# A minibinder for an archaeal polymerase beta nucleotidyltransferase domain

The starting design is a 66-residue minibinder that lays one of its β-strands alongside a strand of its target, an archaeal polymerase beta nucleotidyltransferase domain-containing protein.

Target: MEENSLKDLNEEYAALLKEYLEKVKNRVTGVLLFGSVARREELPFPQSDIDMIVVAKDLPSDFFQRAELVRKIENCPSLLQSIWMTEEEFISQFKAGAGYLLDAIHEGKIIYDRGFLRKIIPQAKHELEVKGIRRVGSAWVRPVKD

Starting design: MRYTVMFRTKDGLEVSVSVKDLKDVKLYKEDGDTVLEVNGQPWVLDEKSKVVIYSPEKNEILYLEN

Predicted structure:
């Protein structure tokens, strides 16, 4: 249980996140909060988006079928900006160097986890370090290699 | 909505950066160089660089002309 991560956040955003987690917890294996709310740089509620990576064991591969499933599960305000992926997709997007996911790994707070996120995030942070992938401003940068 | 923008710079860097709005991605020419401005930061692109914009939510890949 990762519920105590929420108490360090702005109370109004945290209240919305608690409500969200109750809707999704039985369907997902992890929720990683990132962006301004996670960094405590948010604007007064409700002016900032709530950015999340939401991980599940199984999701439709078809874009429209996935979007319909997620919409029914979440049924949430547009303020909540979730990106849903499988555990396998999380790993592949990390290996591809997806900037939004690198942001989430770097700054994110695990607000729900069944074991996947607490295992994979330290490994991912270590891999970034050994590969020399650096953050410059808002960008992730590495030398071109052949 | 969140996008990932990927490109190579003239001085040999691979760059990946997140943007929330495509209006924060600008491509223009300056003194013979192709410049990509992302979140207000200019980058001089490698002449052969593609600019790849990926939307994880839409599972879409877009390319900008270089």
């Amino acid at each position: 249980m990762e519920e105590n991560s929420l108490k360090d956040l702005n109370e109004e955003y945290a209240a919305l996140l608690k409500e969200y987690l109750e809707k999704v917890k039985n369907r997902v294996t992890g929720v990683l909060l990132f962006g301004s709310v996670a960094r405590r740089e948010e604007l007064p509620f409700p002016q900032s988006d709530i950015d999340m990576i939401v991980v599940a064991k199984d999701l439709p591969s078809d874009f429209f079928q996935r979007a319909e499933l997620v919409r029914k599960i979440e049924n949430c305000p547009s303020l909540l900006q979730s990106i849903w992926m499988t555990e396998e997709e999380f790993i592949s997007q990390f290996k591809a160097g997806a900037g939004y996911l690198l942001d989430a790994i770097h700054e994110g707070k695990i607000i729900y986890d069944r074991g996947f996120l607490r295992k994979i995030i330290p490994q991912a942070k270590h891999e970034l370090e050994v590969k020399g992938i650096r953050r410059v401003g808002s960008a992730w940068v590495r030398p071109v290699k052949d | 909505m969140r996008y990932t923008v990927m490109f190579r710079t003239k001085d040999g860097l691979e760059v990946s950066v997140s943007v929330k709005d495509l209006k924060d991605v600008k491509l223009y020419k300056e003194d013979g160089d192709t410049v990509l401005e992302v979140n207000g930061q200019p980058w001089v692109l490698d002449e052969k660089s593609k600019v790849v914009i990926y939307s994880p939510e839409k599972n879409e890949i877009l390319y900008l002309e270089n």

All structures and binding outcomes described here come from computation rather than experiment.

The binder's second strand pairs through backbone hydrogen bonds from G12, E14 and S16 to target V144, R142 and W140. Binder T4, S18 and P56 gather around the target stretch from A98 to Y100, while binder R2 and K20 form salt bridges at the acidic patch of target D49 and D51. Each mutant is compared with its parent, the best design up to that point.

## S to A at position 18

Binder S18, on the second strand, packs against target Y100. With alanine there, computed binding holds steady, and the parent stays. A18 touches the same ring, suggesting that this contact needs no hydroxyl.

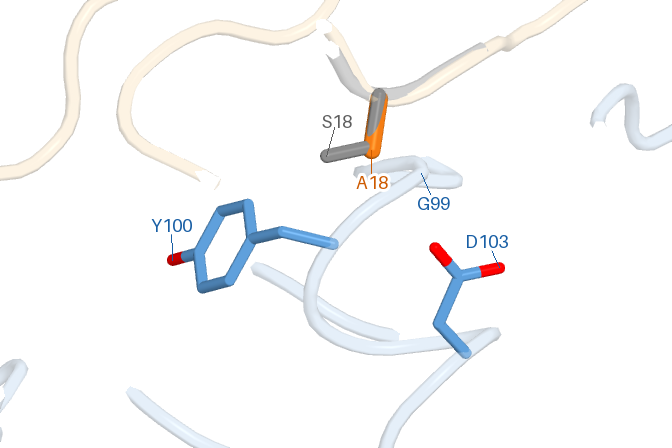
S to A at position 18 near target G99, Y100 and D103, with the old side chain gray, the new one orange and the target blue. Each close-up shows one of several predicted models, with close polar atoms joined by dashes; the discussion ignores those that don't recur across predictions.

## L to W at position 13, V to L at 15, E to R at 57

Binder L13 and V15 both rest on target V141, and loop residue E57 grazes target F63, S82 and I83. Computed binding goes down, so the mutant is dropped.

W13 extends to target R142 and P143, L15 keeps V141, and R57 bonds to the target's S82 backbone. However, binder V17, S18 and K20 each lose a contact. The larger side chains may shift the binder's seating, though none can be blamed individually.

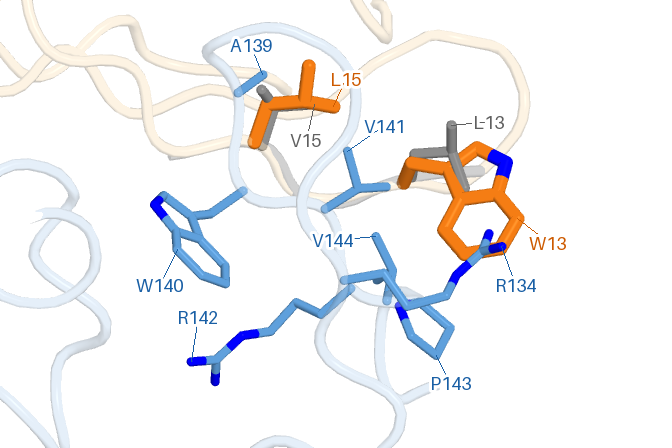
L to W at position 13 and V to L at 15, beside target A139 to V144.

## Q to S at position 41

Binder Q41, on the fifth strand, only brushes target V136. The replacement leaves computed binding about level and is not kept. Serine makes no lasting contact, so the original touch probably contributes little.

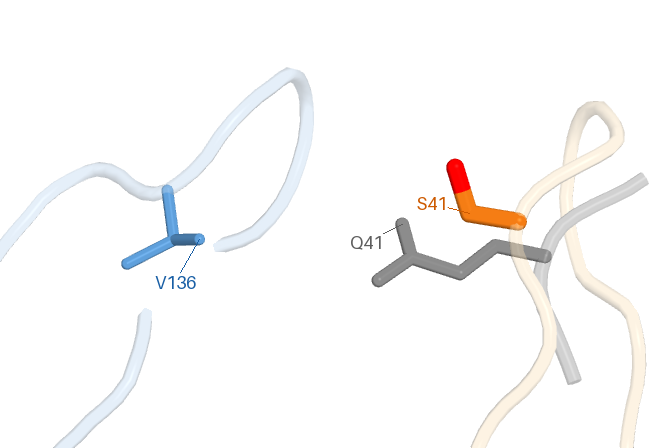
Q to S at position 41, with target V136.

## E to F at position 57, L to E at 62, E to I at 65

Of these binder residues, only E57 reaches the target, and only faintly. Computed binding hardly moves, and the parent remains. F57 packs against target F63 and binder M6 gains target G97, to no evident benefit. Positions 62 and 65 stay clear of the interface.

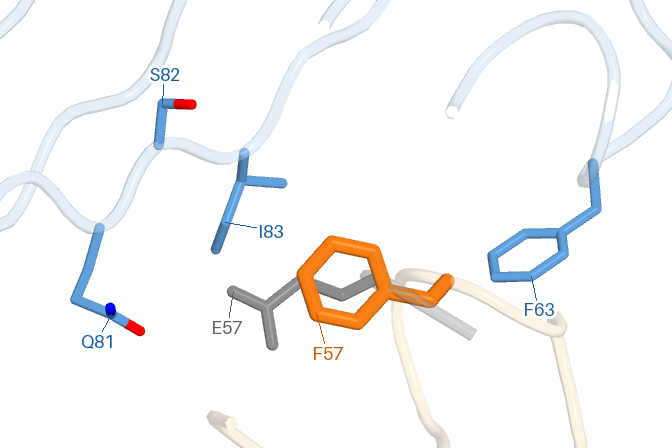
E to F at position 57, near target F63, Q81, S82 and I83.

## S to L at position 16, S to V at 18, Y to S at 54

Binder S16 hydrogen-bonds to the backbone of target G97 and G99, S18 touches target Y100, and Y54 packs and bonds with target Q93. There is no appreciable change in computed binding, and the parent is retained.

L16 gives up the serine's bonds but keeps its strand pairing with target W140 and now packs against it. V18 meets target G99, S54 loses contact, and binder T4 and P56 also shed contacts. The new packing may offset these losses.

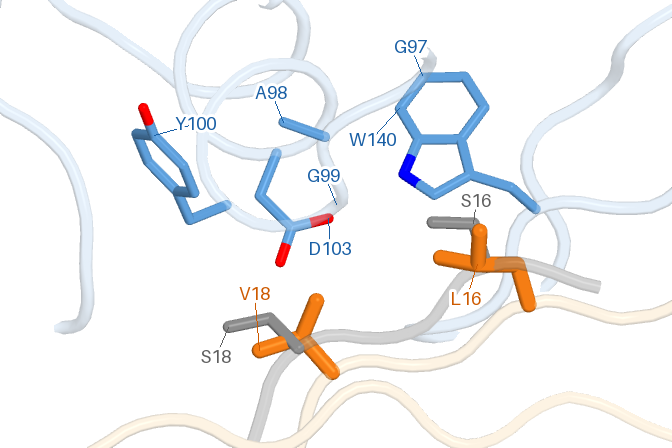
S to L at position 16 and S to V at 18, near target G97 to Y100 and W140.

## T to I at position 4, L to D at 13, L to P at 62

Binder T4, on the first strand, touches target A98 and bonds to the G99 backbone. L13 lies on target V141, while L62 has no stable partner. This mutant's computed binding goes down, and it is discarded.

I4 packs on target A98 and Y100 but has no hydroxyl for bonding. D13 brings charge beside nonpolar V141 and bonds to the target's V144 backbone, while binder R8 and G12 lose V144. P62 makes no contact, but proline could distort its strand. Any of these might explain the decline.

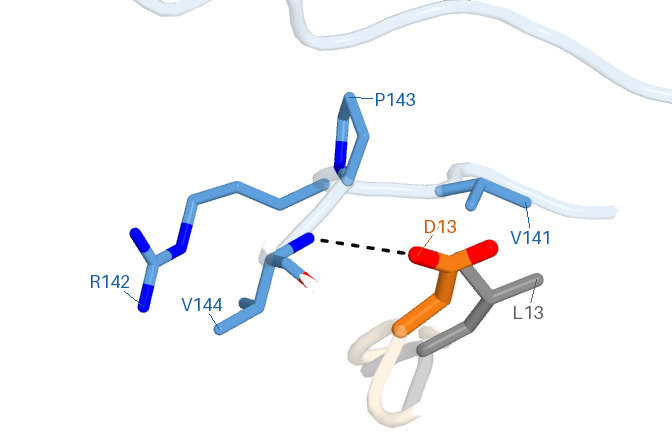
L to D at position 13, beside target V141 to V144.

## R to A at position 8, E to P at 14, E to W at 57

Binder R8 and E14 pack against target V144, and E14 holds target R142 through both backbone pairing and a salt bridge. E57 sits at the interface's fringe. Computed binding goes down sharply, and the parent stands.

The mutant cannot be placed reliably on the target, so its contacts are unknown. Proline lacks the amide hydrogen used in strand pairing, which makes P14 a plausible but unproven cause.

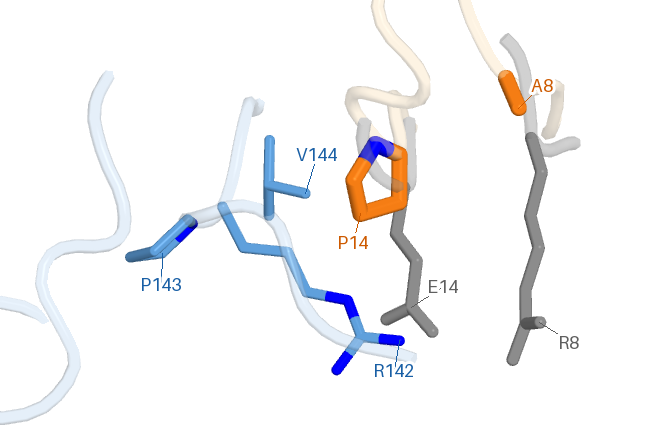
E to P at position 14 and R to A at 8, with target R142, P143 and V144.

## M to T at position 1

The binder's terminal M1 skims target Q81. Threonine makes little difference to computed binding and is not adopted. It skims Q81 too, as fits a peripheral position.

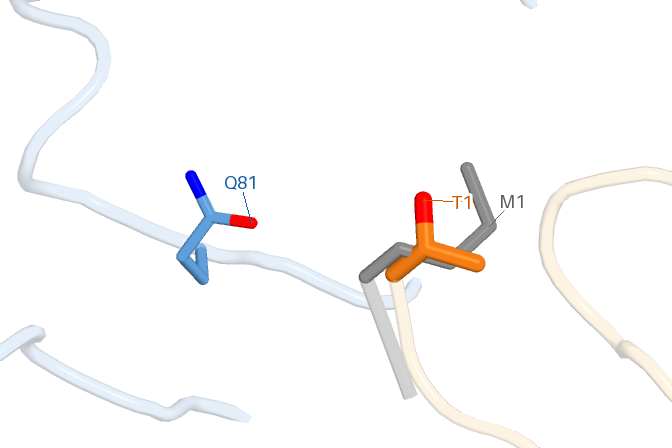
M to T at position 1, with target Q81.

## R to E at position 2

Binder loop residue R2 packs against target F34 and Y100 and forms a salt bridge with D51. Down goes computed binding, so arginine stays. E2 loses the aromatic packing and puts a negative charge near D51, probably turning attraction into repulsion.

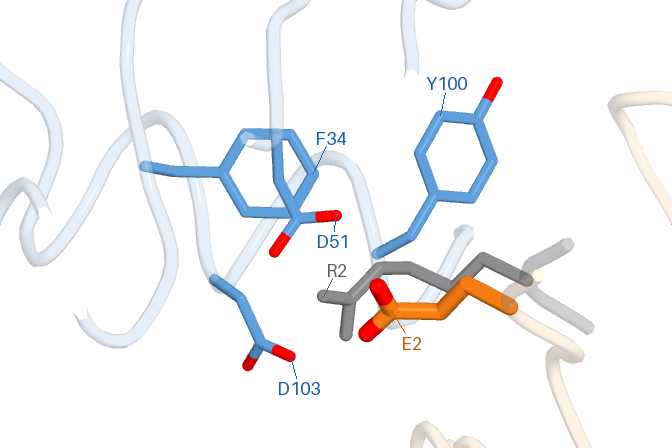
R to E at position 2, among target F34, D51, Y100 and D103.

## T to D at position 4

Binder T4 contacts target A98 and the backbone of G99. With aspartate, computed binding goes up, and this mutant becomes the parent.

D4 packs along target A98, G99 and Y100 and hydrogen-bonds to the backbone of both G99 and Y100. The latter pair begins a helix, where exposed amide groups typically welcome a carboxylate. This capping likely explains the gain, which comes even though binder Y54 lets go of target Q93.

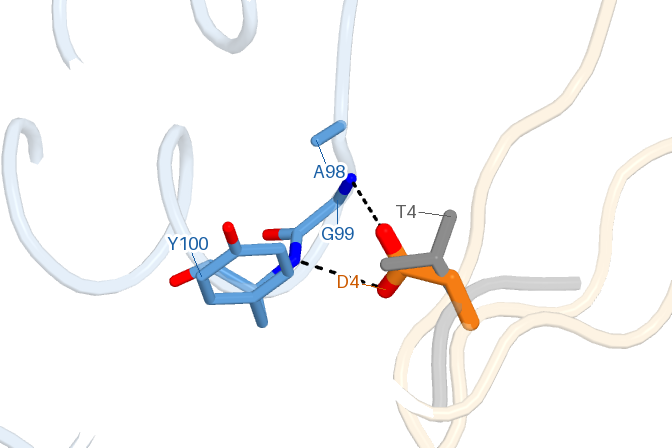
T to D at position 4, beside target A98, G99 and Y100.

## R to L at position 2, R to I at 8, N to D at 59

In the new parent, binder R2 engages target F34 and D51, R8 rests on target V144, and N59 grazes target F63. Computed binding stays much the same, and the replacements are not carried forward.

L2 trades the salt bridge for packing on both F34 and Y100. I8 loses V144, D59 settles against F63, and binder S18 bonds to target D103. Position 2 apparently can do without a positive charge, although the other replacements may mask a cost.

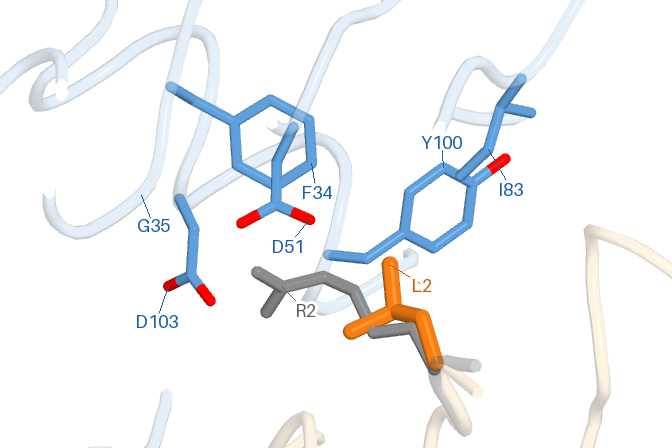
R to L at position 2, near target F34, D51, I83 and Y100.

## E to R at position 14

In this parent, binder E14 pairs with the backbone of target R142 and touches V144. Reversing its charge leaves computed binding essentially unchanged, and glutamate stays. R14 preserves the pairing and packs against R142 despite their like charges, suggesting that the backbone matters most here.

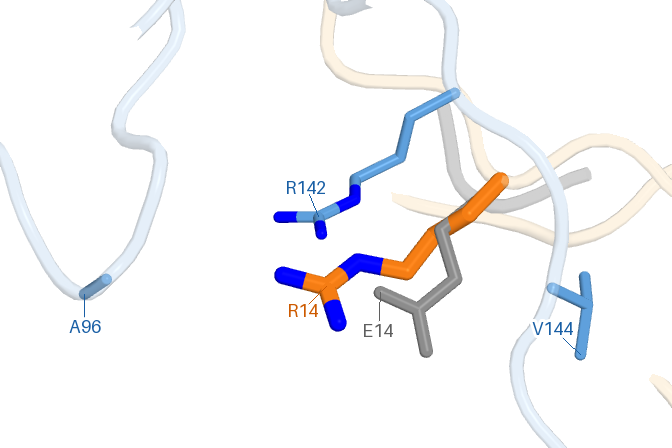
E to R at position 14, with target A96, R142 and V144.

## E to F at position 14

An aromatic ring now replaces the same glutamate, next to target R142 and V144. Computed binding is again level, so the parent continues. F14 packs on R142 and keeps the backbone bond. Tolerance of such different side chains supports the suspicion that the earlier proline broke strand pairing.

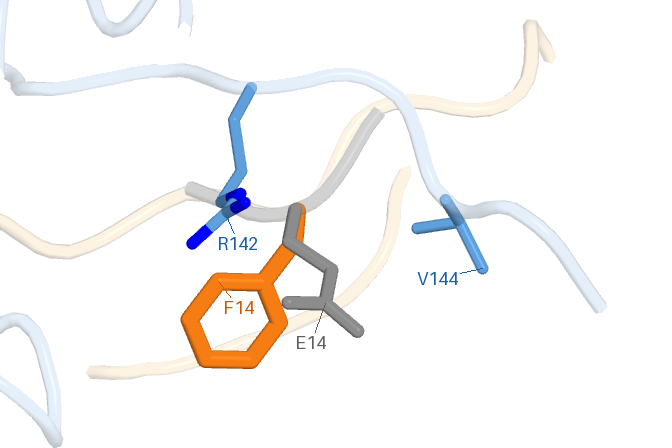
E to F at position 14, with target R142 and V144.

## R to I at position 2, M to F at 6, E to Q at 57

Binder R2 contacts target F34 and D51, first-strand M6 has no steady partner, and E57 lightly touches target F63 and Q81 to I83. Computed binding goes up, and all three replacements pass into the next parent.

I2 packs on target F34 and Y100, F6 reaches A98, and Q57 bonds to Q81 while packing on I83. Binder S18 gains a bond to target D103 and W43 reaches target V136, while S16 loses its bond to G99. Added nonpolar packing and a neutral polar partner for Q81 may both help, but their shares cannot be separated.

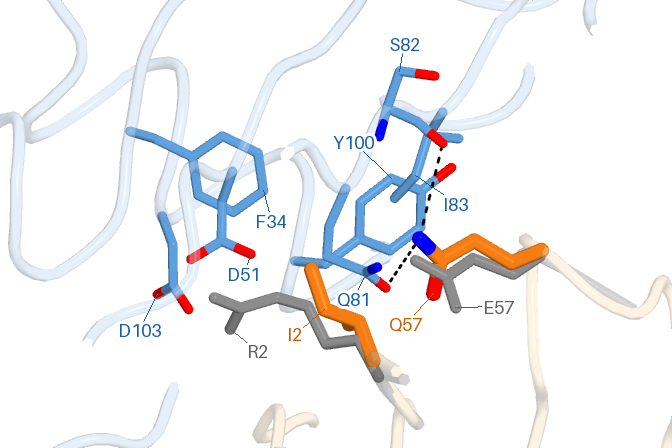
R to I at position 2 and E to Q at 57, near target F34, D51, Q81, I83 and Y100.

## V to A at position 17, W to F at 43, N to Q at 66

Binder V17 covers target S138 and A139, W43 spans target V136, A139 and V141, and N66 is free. The mutant matches its parent in computed binding and is set aside.

A17 and F43 keep only A139, and Q66 remains free. New bonds from binder Q41 to the backbone of target V136 and S138 may compensate for the reduced packing.

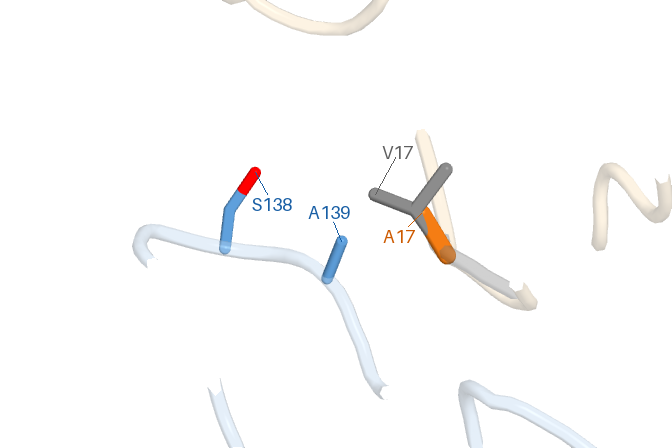
V to A at position 17, beside target S138 and A139.

## D to I at position 4, P to I at 56, Q to F at 57

Binder D4 bonds to the backbone of target G99 and Y100, P56 packs on target I83 and Y100, and Q57 bonds to target Q81. Computed binding goes down steeply, leaving the parent in place.

All three new residues still pack against the target, but the hydrogen bonds from positions 4 and 57 vanish. Binder I2, F6 and L13 lose packing as well. Removing the helix cap is a likely contributor, given aspartate's earlier benefit, though this mutant does not isolate it.

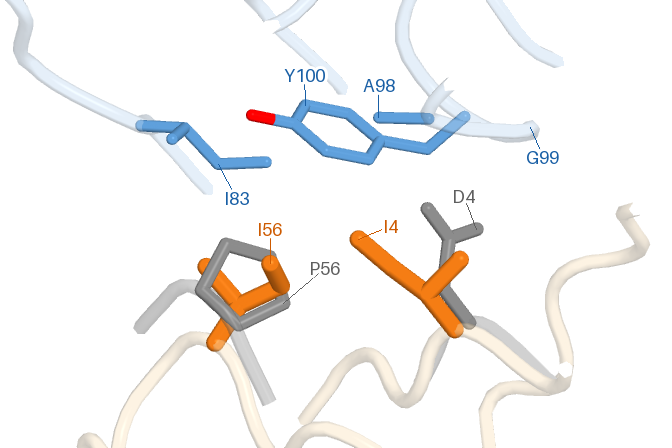
D to I at position 4 and P to I at 56, near target I83 and A98 to Y100.

## G to M at position 12

Binder G12 pairs with target V144 through its backbone. Computed binding shows no real shift, and glycine is retained. M12 keeps the bond and adds packing on V144, which seems worth little at this end of the strand.

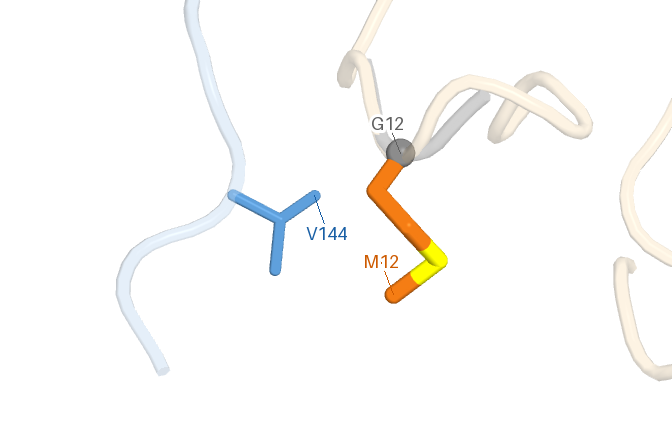
G to M at position 12, with target V144.

## What this target asks of a binder

The best design overall carries R to I at position 2, T to D at 4, M to F at 6 and E to Q at 57. Its computed binding is far above that of the start, and its interface is predicted with confidence.

Final design: MIYDVFFRTKDGLEVSVSVKDLKDVKLYKEDGDTVLEVNGQPWVLDEKSKVVIYSPQKNEILYLEN

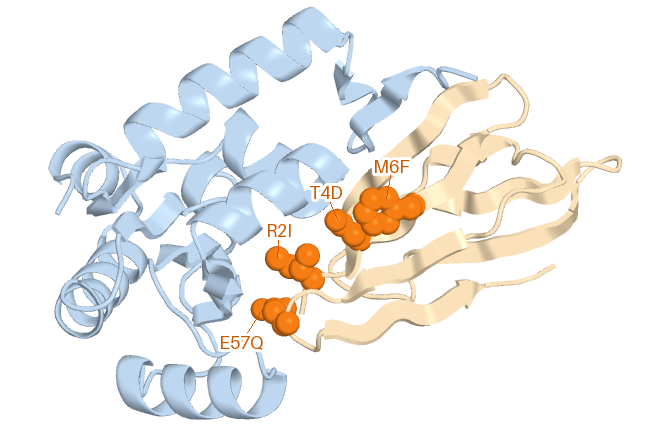
The final complex, with the target pale blue, the binder pale orange and the side chains that differ from the start as orange spheres.

The predictions favor a binder strand whose positions 12, 14 and 16 pair with target V144, R142 and W140. Side chains there can vary, but proline at 14 is best avoided. Beside them, L13 and V15 cover target V141, and mutants with tryptophan or aspartate at 13 lose computed binding, though always alongside other replacements.

The clearest preference is for aspartate at binder position 4, bonding to the backbone of target G99 and Y100. Both mutants with isoleucine there fare worse. Position 2 suits a nonpolar side chain against target F34 and Y100, also accepts arginine, and should avoid glutamate, which lies near target D51. Phenylalanine at 6 against target A98 and glutamine at 57 against target Q81 and I83 are favored as a set with isoleucine at 2. Elsewhere, extra contact alone often leaves predicted binding where it was.